# An antibody Fv against the small subunit of acetolactate synthase

The target is the small subunit of acetolactate synthase from Anaeromyxobacter, the regulatory partner of an enzyme in branched-chain amino acid synthesis. The site combines an arginine-rich helical surface, an adjoining loop and neighbouring strands.

Target sequence: MVEKIEQLPSGNIHTLSLLVENKPAVLQRIAGLFARRGYNIESLAVGPTERPEYSRMTVVVRLTQRPVEQAIRQLQKLIPVIEVKELSPNDKIERELVLIKIKTPEKNHAELRAIADTYEAQIVDVSPDALMIEATGTAAKLDALEERLAVFGITELCRSGAIALERGFKTLAPPHLKEG

Starting Fv: VH: EVQLQESGPSLVKPSQTLSLTCSVTGDSITDHSWSWIRKFPGNKLEYMGYISLSGSTYYHPSLKSRISITRDTSKNQYYLQLNSVTTEDTATYYCARAPLEYWGQGTSVTVSS VL: DIVLTQSPATLSVTPGDSVSLSCRASQSVDDELHWYQQKSHESPRLLIKYAKKLLSGIPSRFSGSGSGTDFTLSINSVETEDFGMYFCQQDDLFPFTFGGGTKLEIK

Backbone model:
């Protein structure tokens, strides 16, 4: 049984979007900064962008004593970090992916399919004594799905961490492209 | 241009709640962090707290049981509520955009019976 | 809490003098130290952010230096509009704090 973490004061969580050089050492520098400053990483996702020379990182950080503006400024000082922006809850689309493995007898498969259908999740692997369920959505949706499935025995679970983009036309772009 | 203006009562009785409003023009309240600062008689400044872009709130520990900072994005305003005031809360109260580049004009509040 | 100690408490000078105002932090604040001016009946005005960065519109006679625990605001050739209170402020670690101020007054 996964123990739920109960510390969720909504006022301490910040979503940062970073545009970084697509190079291995970037993560090391960012992690080092977070460790030195005591920034608590709740999740981190890194992946390609529409431009192959850059990667996008989505970092969800919990801050209790340090201002998010400090975190942004400190990240901006790192040479491989091209741009940093905090995404406002009102101005972002944020999504995660989860894979959930459930060990359960075949007689439960119909009920698990019904639950998956309710959450718009998909069954992506089936065996006589196990199912794997894939879902995407907001953290709240995935948390609810996990809670509903817990009674059947979750044997293994993997969440990607959030990815996010700002709503609308605005983009996170390198400085030289902001002029052009 | 960014402008901030405090409004609220100039006199509050002890044990009552002090409520102040900061009205913001020239900027969207959801794009920045917003602070309340006060200056006591004798020129001592206190950073009371702020509300971040994400809606996170950070309060001075000495005020934590009594202070609330909230915002209303539809009115482009944010608010200070300070409960159970005493004469020691007599001060000039400022709203400001963090980092503190833009300040309101300040509003003088006296706590007196 | 990080305590910022400003000295001197009062500095009496004649216009044209050059002055330095000190701010010392009880622990390192790196470069997260800012300087404000407050004249009578006005709100504080940010002069220098991050120890050394002069804000647009602030006269070049103002400059900042220092890092860690020891910071200095310098005014080269004080002008009559410079008299007033000066505060340092840190935002490295919450609660954010101000120094006690230095009063710059005409001799």
């Amino acid at each position: 049984m996964v123990e739920k973490i109960e510390q969720l004061p909504s006022g301490n969580i910040h979503t940062l979007s970073l545009l970084v050089e697509n190079k291995p050492a970037v993560l090391q520098r960012i992690a080092g900064l977070f460790a030195r400053r005591g920034y608590n990483i709740e999740s981190l996702a890194v992946g390609p962008t529409e431009r192959p020379e850059y990667s996008r990182m989505t970092v969800v950080v919990r801050l209790t004593q340090r201002p998010v503006e400090q975190a942004i400024r400190q990240l901006q000082k790192l040479i491989p970090v091209i741009e940093v922006k905090e995404l406002s809850p009102n101005d972002k689309i944020e999504r995660e992916l989860v894979l959930i493995k459930i060990k359960t007898p075949e007689k439960n498969h119909a009920e698990l399919r019904a639950i998956a259908d309710t959450y718009e999740a998909q069954i992506v692997d089936v065996s006589p004594d196990a199912l794997m369920i894939e879902a995407t959505g907001t953290a709240a949706k995935l948390d609810a799905l996990e809670e509903r499935l817990a009674v059947f025995g979750i044997t293994e679970l993997c969440r990607s961490g959030a990815i996010a983009l700002e709503r609308g036309f605005k983009t996170l772009a390198p400085p030289h492209l902001k002029e052009g | 241009e960014v402008q901030l203006q405090e409004s609220g009562p100039s006199l509050v009785k002890p044990s009552q709640t002090l409520s102040l409003t900061c009205s913001v023009t020239g900027d969207s309240i959801t794009d920045h962090s917003w602070s309340w600062i006060r200056k006591f008689p004798g020129n001592k400044l206190e950073y009371m707290g702020y509300i971040s872009l994400s809606g996170s709130t950070y309060y001075h520990p000495s005020l934590k049981s009594r202070i609330s900072i909230t915002r209303d994005t539809s009115k482009n305003q944010y608010y200070l509520q300070l409960n159970s005031v005493t004469t020691e809360d007599t001060a000039t109260y400022y709203c400001a955009r963090a980092p503190l580049e833009y300040w309101g004009q300040g509003t003088s509040v006296t706590v007196s019976s | 809490d990080i305590v910022l100690t400003q000295s001197p408490a009062t500095l009496s000078v004649t216009p044209g003098d050059s002055v330095s105002l000190s701010c010392r932090a009880s622990q390192s604040v790196d470069d997260e130290l800012h300087w404000y001016q407050q004249k009578s009946h006005e709100s504080p005005r940010l002069l220098i952010k991050y120890a050394k960065k002069l804000l647009s519109g602030i006269p070049s006679r103002f400059s900042g230096s220092g890092s860690g625990t020891d910071f200095t605001l310098s005014i080269n050739s004080v002008e009559t509009e410079d008299f007033g209170m000066y505060f340092c402020q840190q935002d490295d670690l919450f609660p954010f704090t101000f120094g006690g101020g230095t009063k710059l007054e005409i001799k």

All structures here are computed, as is every judgement that a replacement strengthens, weakens or maintains binding; nothing is measured. The prefixes H: and L: mark the antibody's heavy and light chains, and unprefixed residues belong to the target. Numbering is sequential along each chain and follows no antibody scheme.

In the starting model, acidic light-chain residues face Arg37, Arg66, Arg73 and Lys77. CDR-L3 lies along the Gln65 to Pro67 loop, and CDR-H2 meets the region around His14. Each trial is compared with the template, the best design so far, which changes only when a variant outperforms it.

## CDR-L3 and the heavy-chain loops

Trial 1 makes the replacement L:L93I, at a leucine that rests against Gln65 and Arg66. The result is a predicted loss, and the variant cannot be placed reliably on the target. Isoleucine branches closer to the backbone than leucine and might alter the loop's fit in this setting, but there are no contacts to confirm that.

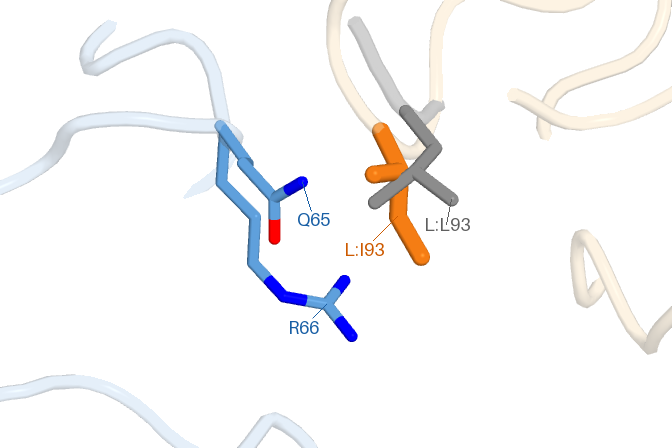
L:L93I beside Gln65 and Arg66, with the old side chain in gray, the new one in orange and target residues in blue. Throughout, dashed lines are the polar contacts of just the one model drawn; the discussion ignores those that don't recur across predictions.

Trial 2 introduces H:H32D in CDR-H1, where the histidine has no steady partner on the target. The variant underperforms in silico and yields no trustworthy model of the complex. Contacts do not explain this, although a new negative charge next to H:Asp31 could unsettle the loop.

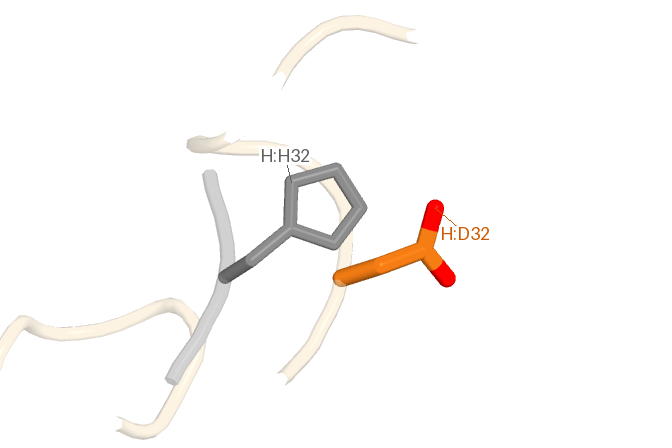
H:H32D, with no target residue near enough to be drawn.

In trial 3, H:S54N replaces a CDR-H2 serine that hydrogen-bonds to His14 and lies against Pro89. This Fv is predicted to bind more tightly and becomes the template. Asparagine retains those contacts and adds a hydrogen bond to the backbone of Ile13. Its longer amide side chain probably reaches a main-chain group that the serine hydroxyl cannot.

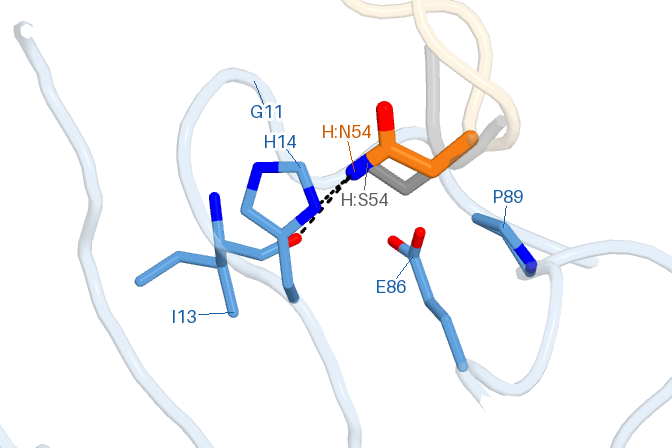
H:S54N among Gly11, Ile13, His14, Glu86 and Pro89.

Trial 4 pairs the reversion H:N54S with L:F94L. The asparagine engages Ile13, His14 and Pro89, while L:Phe94 leans on Gln65 and bonds to it through the main chain. A large predicted loss follows, with no dependable pose. Giving up the Ile13 bond plausibly contributes, but the cost of removing the aromatic ring is not isolated.

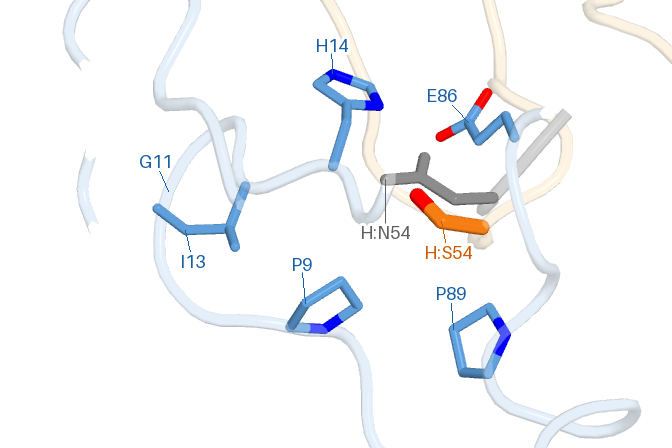
H:N54S with nearby target residues, including Ile13, His14 and Pro89.

## The centre of the site, from Pro67 to Arg73

Trial 5 exchanges a tyrosine in each chain through H:Y50N and L:Y50P. H:Tyr50 only grazes Pro67, whereas L:Tyr50 lies against Arg73. The pair is predicted to bind more weakly. H:Asn50 settles against Pro67, but L:Pro50 makes no lasting contact, and Arg73 trades its salt bridge with L:Asp31 for one with L:Asp91. An aromatic face suits arginine's flat guanidinium group, so its removal may outweigh the new contacts, though either replacement could be responsible.

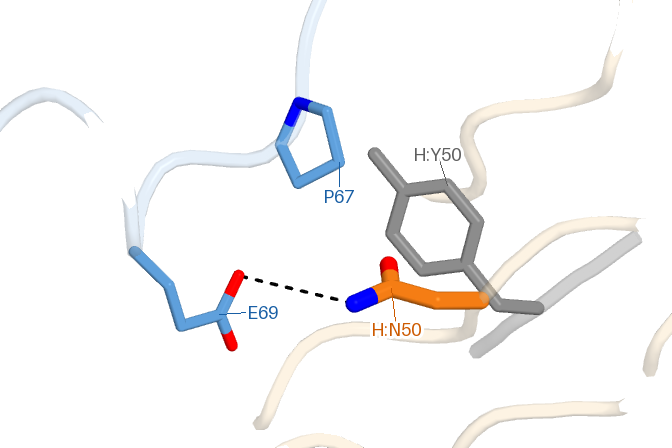
H:Y50N beside Pro67 and Glu69.

Trial 6 combines H:A98Y with L:L93I. The CDR-H3 alanine has no stable contact, and the leucine touches Gln65 and Arg66. The combination outperforms the template in silico, and both replacements are carried forward. H:Tyr98 now reaches Pro67 and Glu69, while L:Ile93 keeps the leucine's partners. Aromatic rings pack well against proline, and L:L93I alone was unfavourable in trial 1, so the tyrosine is the likelier source of the gain. That remains an inference, since it is not introduced alone.

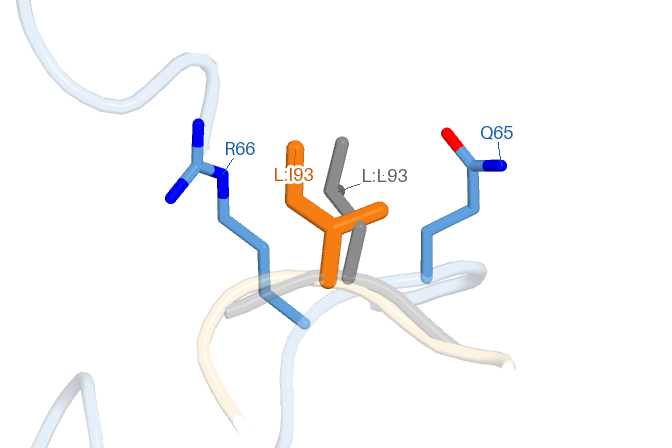
L:L93I against Gln65 and Arg66.

## CDR-H2 and the surface around His14

Trial 7 brings together H:Y58S and L:D91E. H:Tyr58 hydrogen-bonds to His14 and the Leu63 backbone while resting on Thr64; L:Asp91 merely brushes Pro67 and Gln70. Predicted binding weakens. L:Glu91 gains a bond from its backbone to Gln70, but H:Ser58 keeps none of the tyrosine's contacts. Serine has a hydroxyl but lacks the ring that holds it out toward the target, which may account for the pair's result.

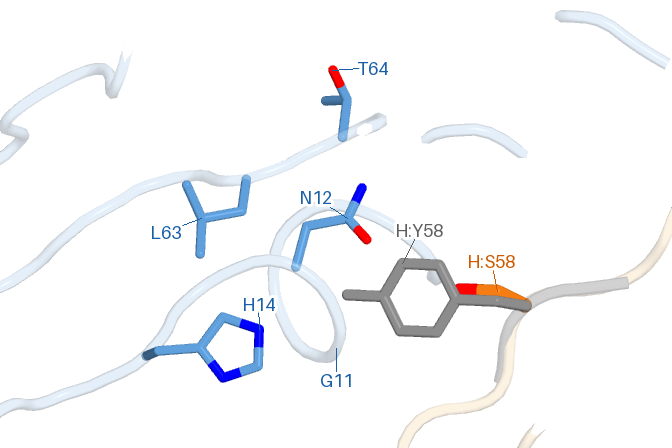
H:Y58S with Gly11, Asn12, His14, Leu63 and Thr64.

Trial 8 joins H:N54S to H:S56E. H:Asn54 contacts Ile13, His14 and Pro89, and H:Ser56 sits against Gly11, bonding to the backbones of Gly11 and Asn12. The outcome is a predicted loss. H:Ser54 retains only Pro89, while H:Glu56 touches Gly11 and Asn12 but bonds only to the latter. H:Tyr58 also shifts a hydrogen bond from His14 to Asn12. The polar network around His14 thus appears to loosen.

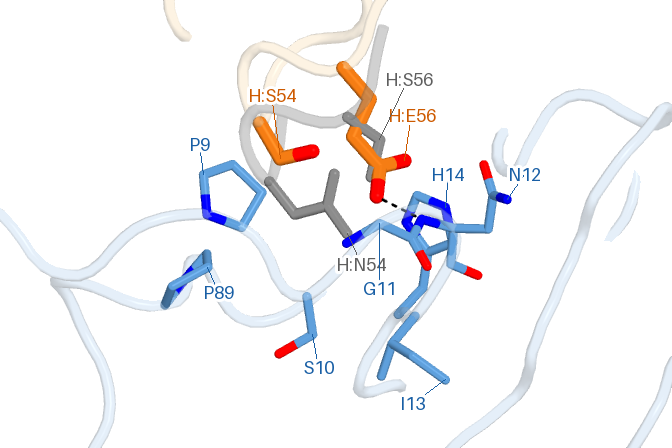
H:S56E and H:N54S beside Pro89 and the stretch from Pro9 to His14.

## The Gln65 loop and the target's glutamates

Trial 9 tests H:Y50L with L:F94Y. H:Tyr50 skims Pro67, and L:Phe94 meets Gln65 through packing and a main-chain hydrogen bond. Predicted binding is essentially unchanged, so the template stays. L:Tyr94 preserves the Gln65 contacts and extends to Arg66 and Pro67, but H:Leu50 has no steady partner and H:Tyr58 loses its bond to His14. Gains and losses may cancel, or both replacements may be nearly neutral.

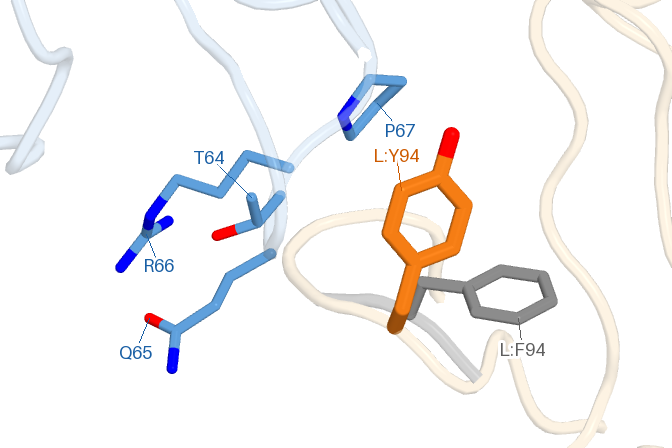
L:F94Y alongside Thr64, Gln65, Arg66 and Pro67.

Trial 10 adds charges through H:Y50K and H:L53D. The tyrosine has marginal contact with Pro67, and the leucine lies against Glu86 and Ser88. The variant underperforms by a wide margin in silico. H:Lys50 forms a salt bridge with Glu69, but H:Asp53 disengages and the Fv shifts. CDR-L3 picks up contacts as CDR-H2 loses hydrogen bonds to Gly11, Ile13 and His14. Repulsion between the new aspartate and Glu86 is a plausible cause, although the lysine could also pull the Fv out of register.

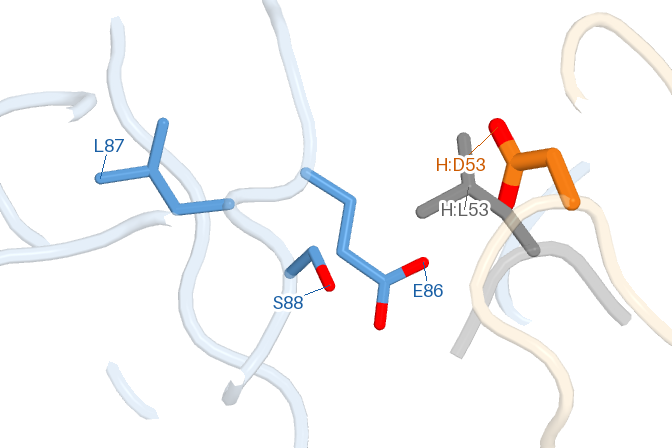
H:L53D near Glu86, Leu87 and Ser88.

## The light chain and the basic patch

In trial 11, L:Y50K accompanies L:D91M. The tyrosine flanks Arg73, and the aspartate lightly touches Pro67 and Gln70. The Fv is predicted to bind far more weakly, and its placement is too uncertain to assign contacts. Both replacements make the light chain less negative, which should suit the surface around Arg73 and Lys77 poorly.

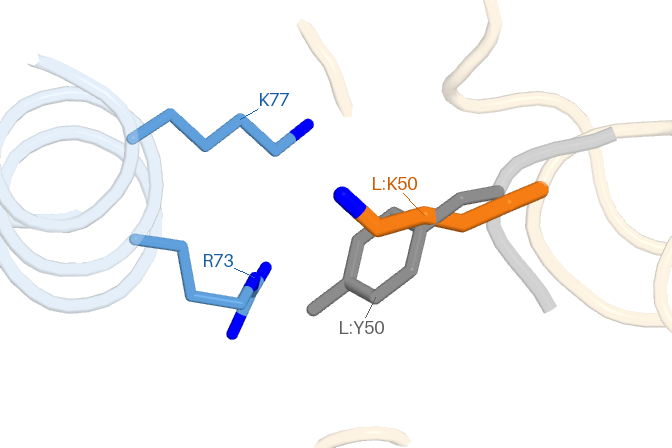
L:Y50K opposite Arg73 and Lys77.

Trial 12 couples L:Y50K with L:D30F, changing the ring beside Arg73 and the aspartate that forms a salt bridge with Arg37. The predicted loss is large, and no reliable complex emerges. Phenylalanine cannot supply an ion pair, and lysine brings like charge toward Arg73. Poorer charge complementarity is a reasonable reading, though the effects cannot be separated.

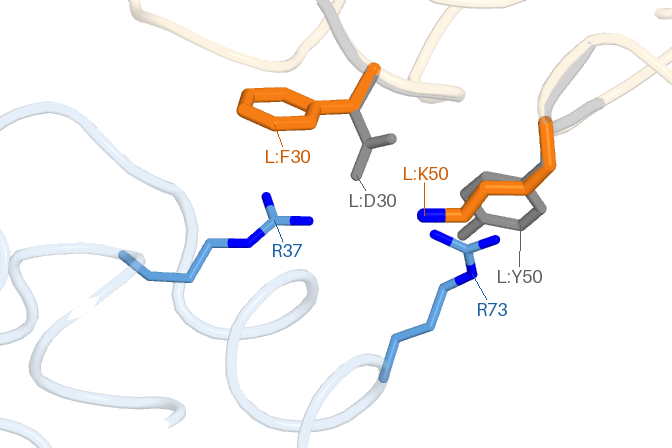
L:Y50K and L:D30F near Arg73 and Arg37, with the variant laid onto the template's pose.

## Around Glu69 and the adjoining loop

Trial 13 makes H:S33Y and H:Y50M. The serine hydrogen-bonds to Glu69, while the tyrosine just reaches Pro67. Computed binding falls sharply, leaving no credible pose. A bulky ring in the serine's place may crowd the interface, but the methionine's share is unknown.

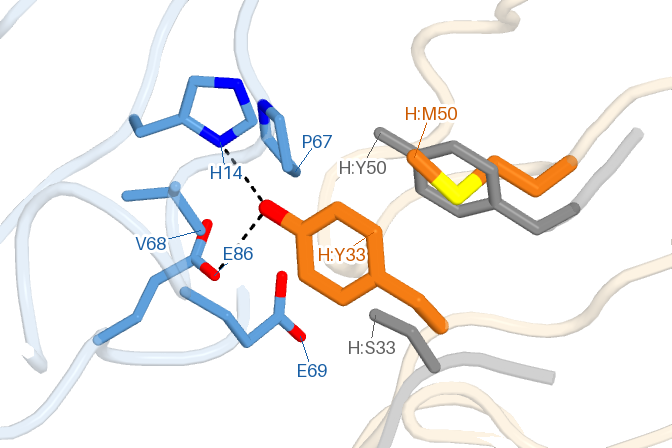
H:S33Y and H:Y50M with His14, Pro67, Val68, Glu69 and Glu86.

Trial 14 applies H:Y98S and L:Y50E to the tyrosine covering Pro67 and Glu69 and the one beside Arg73. This variant greatly underperforms in silico and cannot be positioned with confidence. Glutamate might seem a natural partner for arginine, yet any attraction evidently fails to offset the removal of both rings.

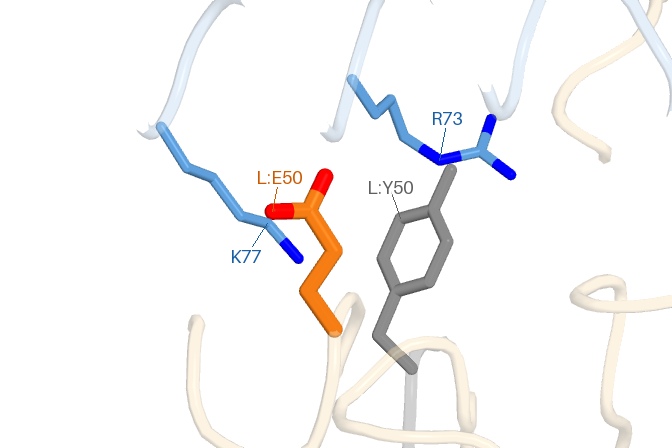
L:Y50E facing Arg73 and Lys77.

Trial 15 combines H:S56E and H:Y98V. The serine bonds to the backbones of Gly11 and Asn12, and the tyrosine rests on Pro67 and Glu69. Much weaker binding is predicted, with the new contacts unresolved. Valine is hydrophobic but probably too short to stand in for tyrosine, and glutamate may disturb CDR-H2, as it possibly does in trial 8.

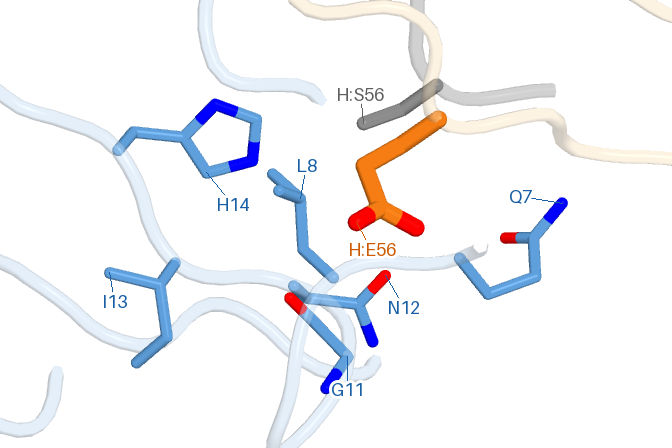
H:S56E with nearby target residues, including Gly11, Asn12, Ile13 and His14.

Trial 16 makes the single replacement L:F94W, enlarging a residue that packs against Gln65 and pairs with its backbone. The result is a large predicted loss. Tryptophan keeps the main-chain bond but loses the packing, and new contacts elsewhere, with Pro67, Gln70 and Gln74, do not compensate. Since tyrosine is accommodated in trial 9, the larger indole seems to fit poorly where a single ring sits well.

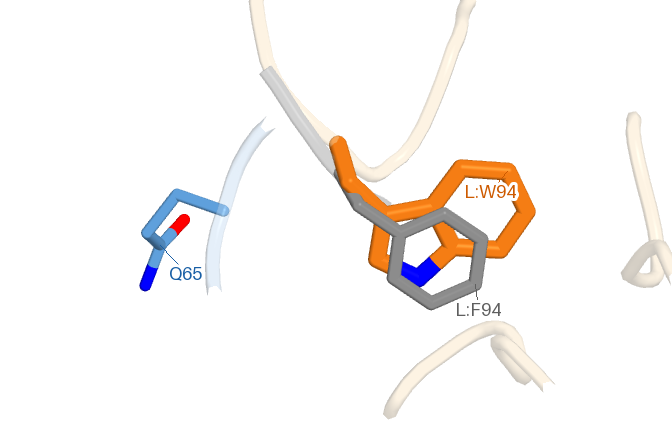
L:F94W next to Gln65.

## The interface as a whole

The best design is the template established in trial 6, carrying H:S54N, H:A98Y and L:L93I. It is predicted to bind far more tightly than the starting Fv, although its interface is modelled with only moderate confidence.

Final Fv: VH: EVQLQESGPSLVKPSQTLSLTCSVTGDSITDHSWSWIRKFPGNKLEYMGYISLNGSTYYHPSLKSRISITRDTSKNQYYLQLNSVTTEDTATYYCARYPLEYWGQGTSVTVSS VL: DIVLTQSPATLSVTPGDSVSLSCRASQSVDDELHWYQQKSHESPRLLIKYAKKLLSGIPSRFSGSGSGTDFTLSINSVETEDFGMYFCQQDDIFPFTFGGGTKLEIK

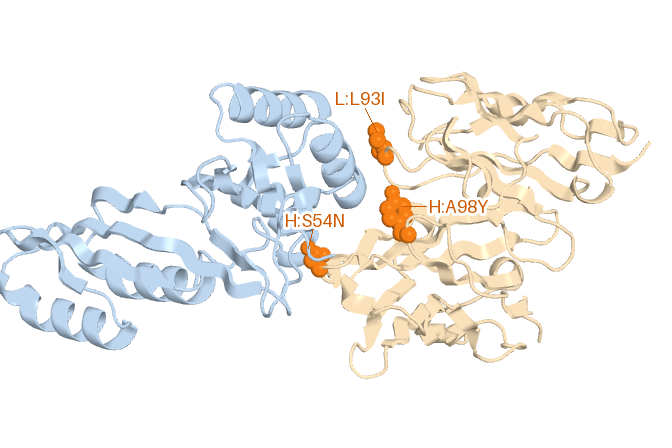
The whole final complex, with the target in pale blue, the binder in pale orange and side chains that differ from the start as orange spheres.

Against the basic patch, the predictions favour an acidic light chain: L:Asp30, L:Asp31, L:Glu32 and L:Asp92 supply the salt bridges, with the ring of L:Tyr50 beside Arg73. At the centre they favour single aromatic rings, with L:Phe94 on Gln65 and both L:Phe96 and H:Tyr98 on Pro67. These are flanked by an aliphatic side chain at L:93 and the small hydroxyl-bearing H:Ser33 at Glu69. Around His14, the preferred side chains can hydrogen-bond to exposed target backbone, as H:Asn54, H:Ser56 and H:Tyr58 do, while H:Leu53 provides uncharged packing nearby.

The predictions argue directly against tryptophan at L:94 and aspartate at H:32. On the less certain evidence of paired replacements, they also disfavour positive charge facing Arg73, acidic residues at H:53 or H:56, bulk at H:33, and small side chains at H:58 or H:98. The favoured designs add contacts while leaving the existing polar network in place.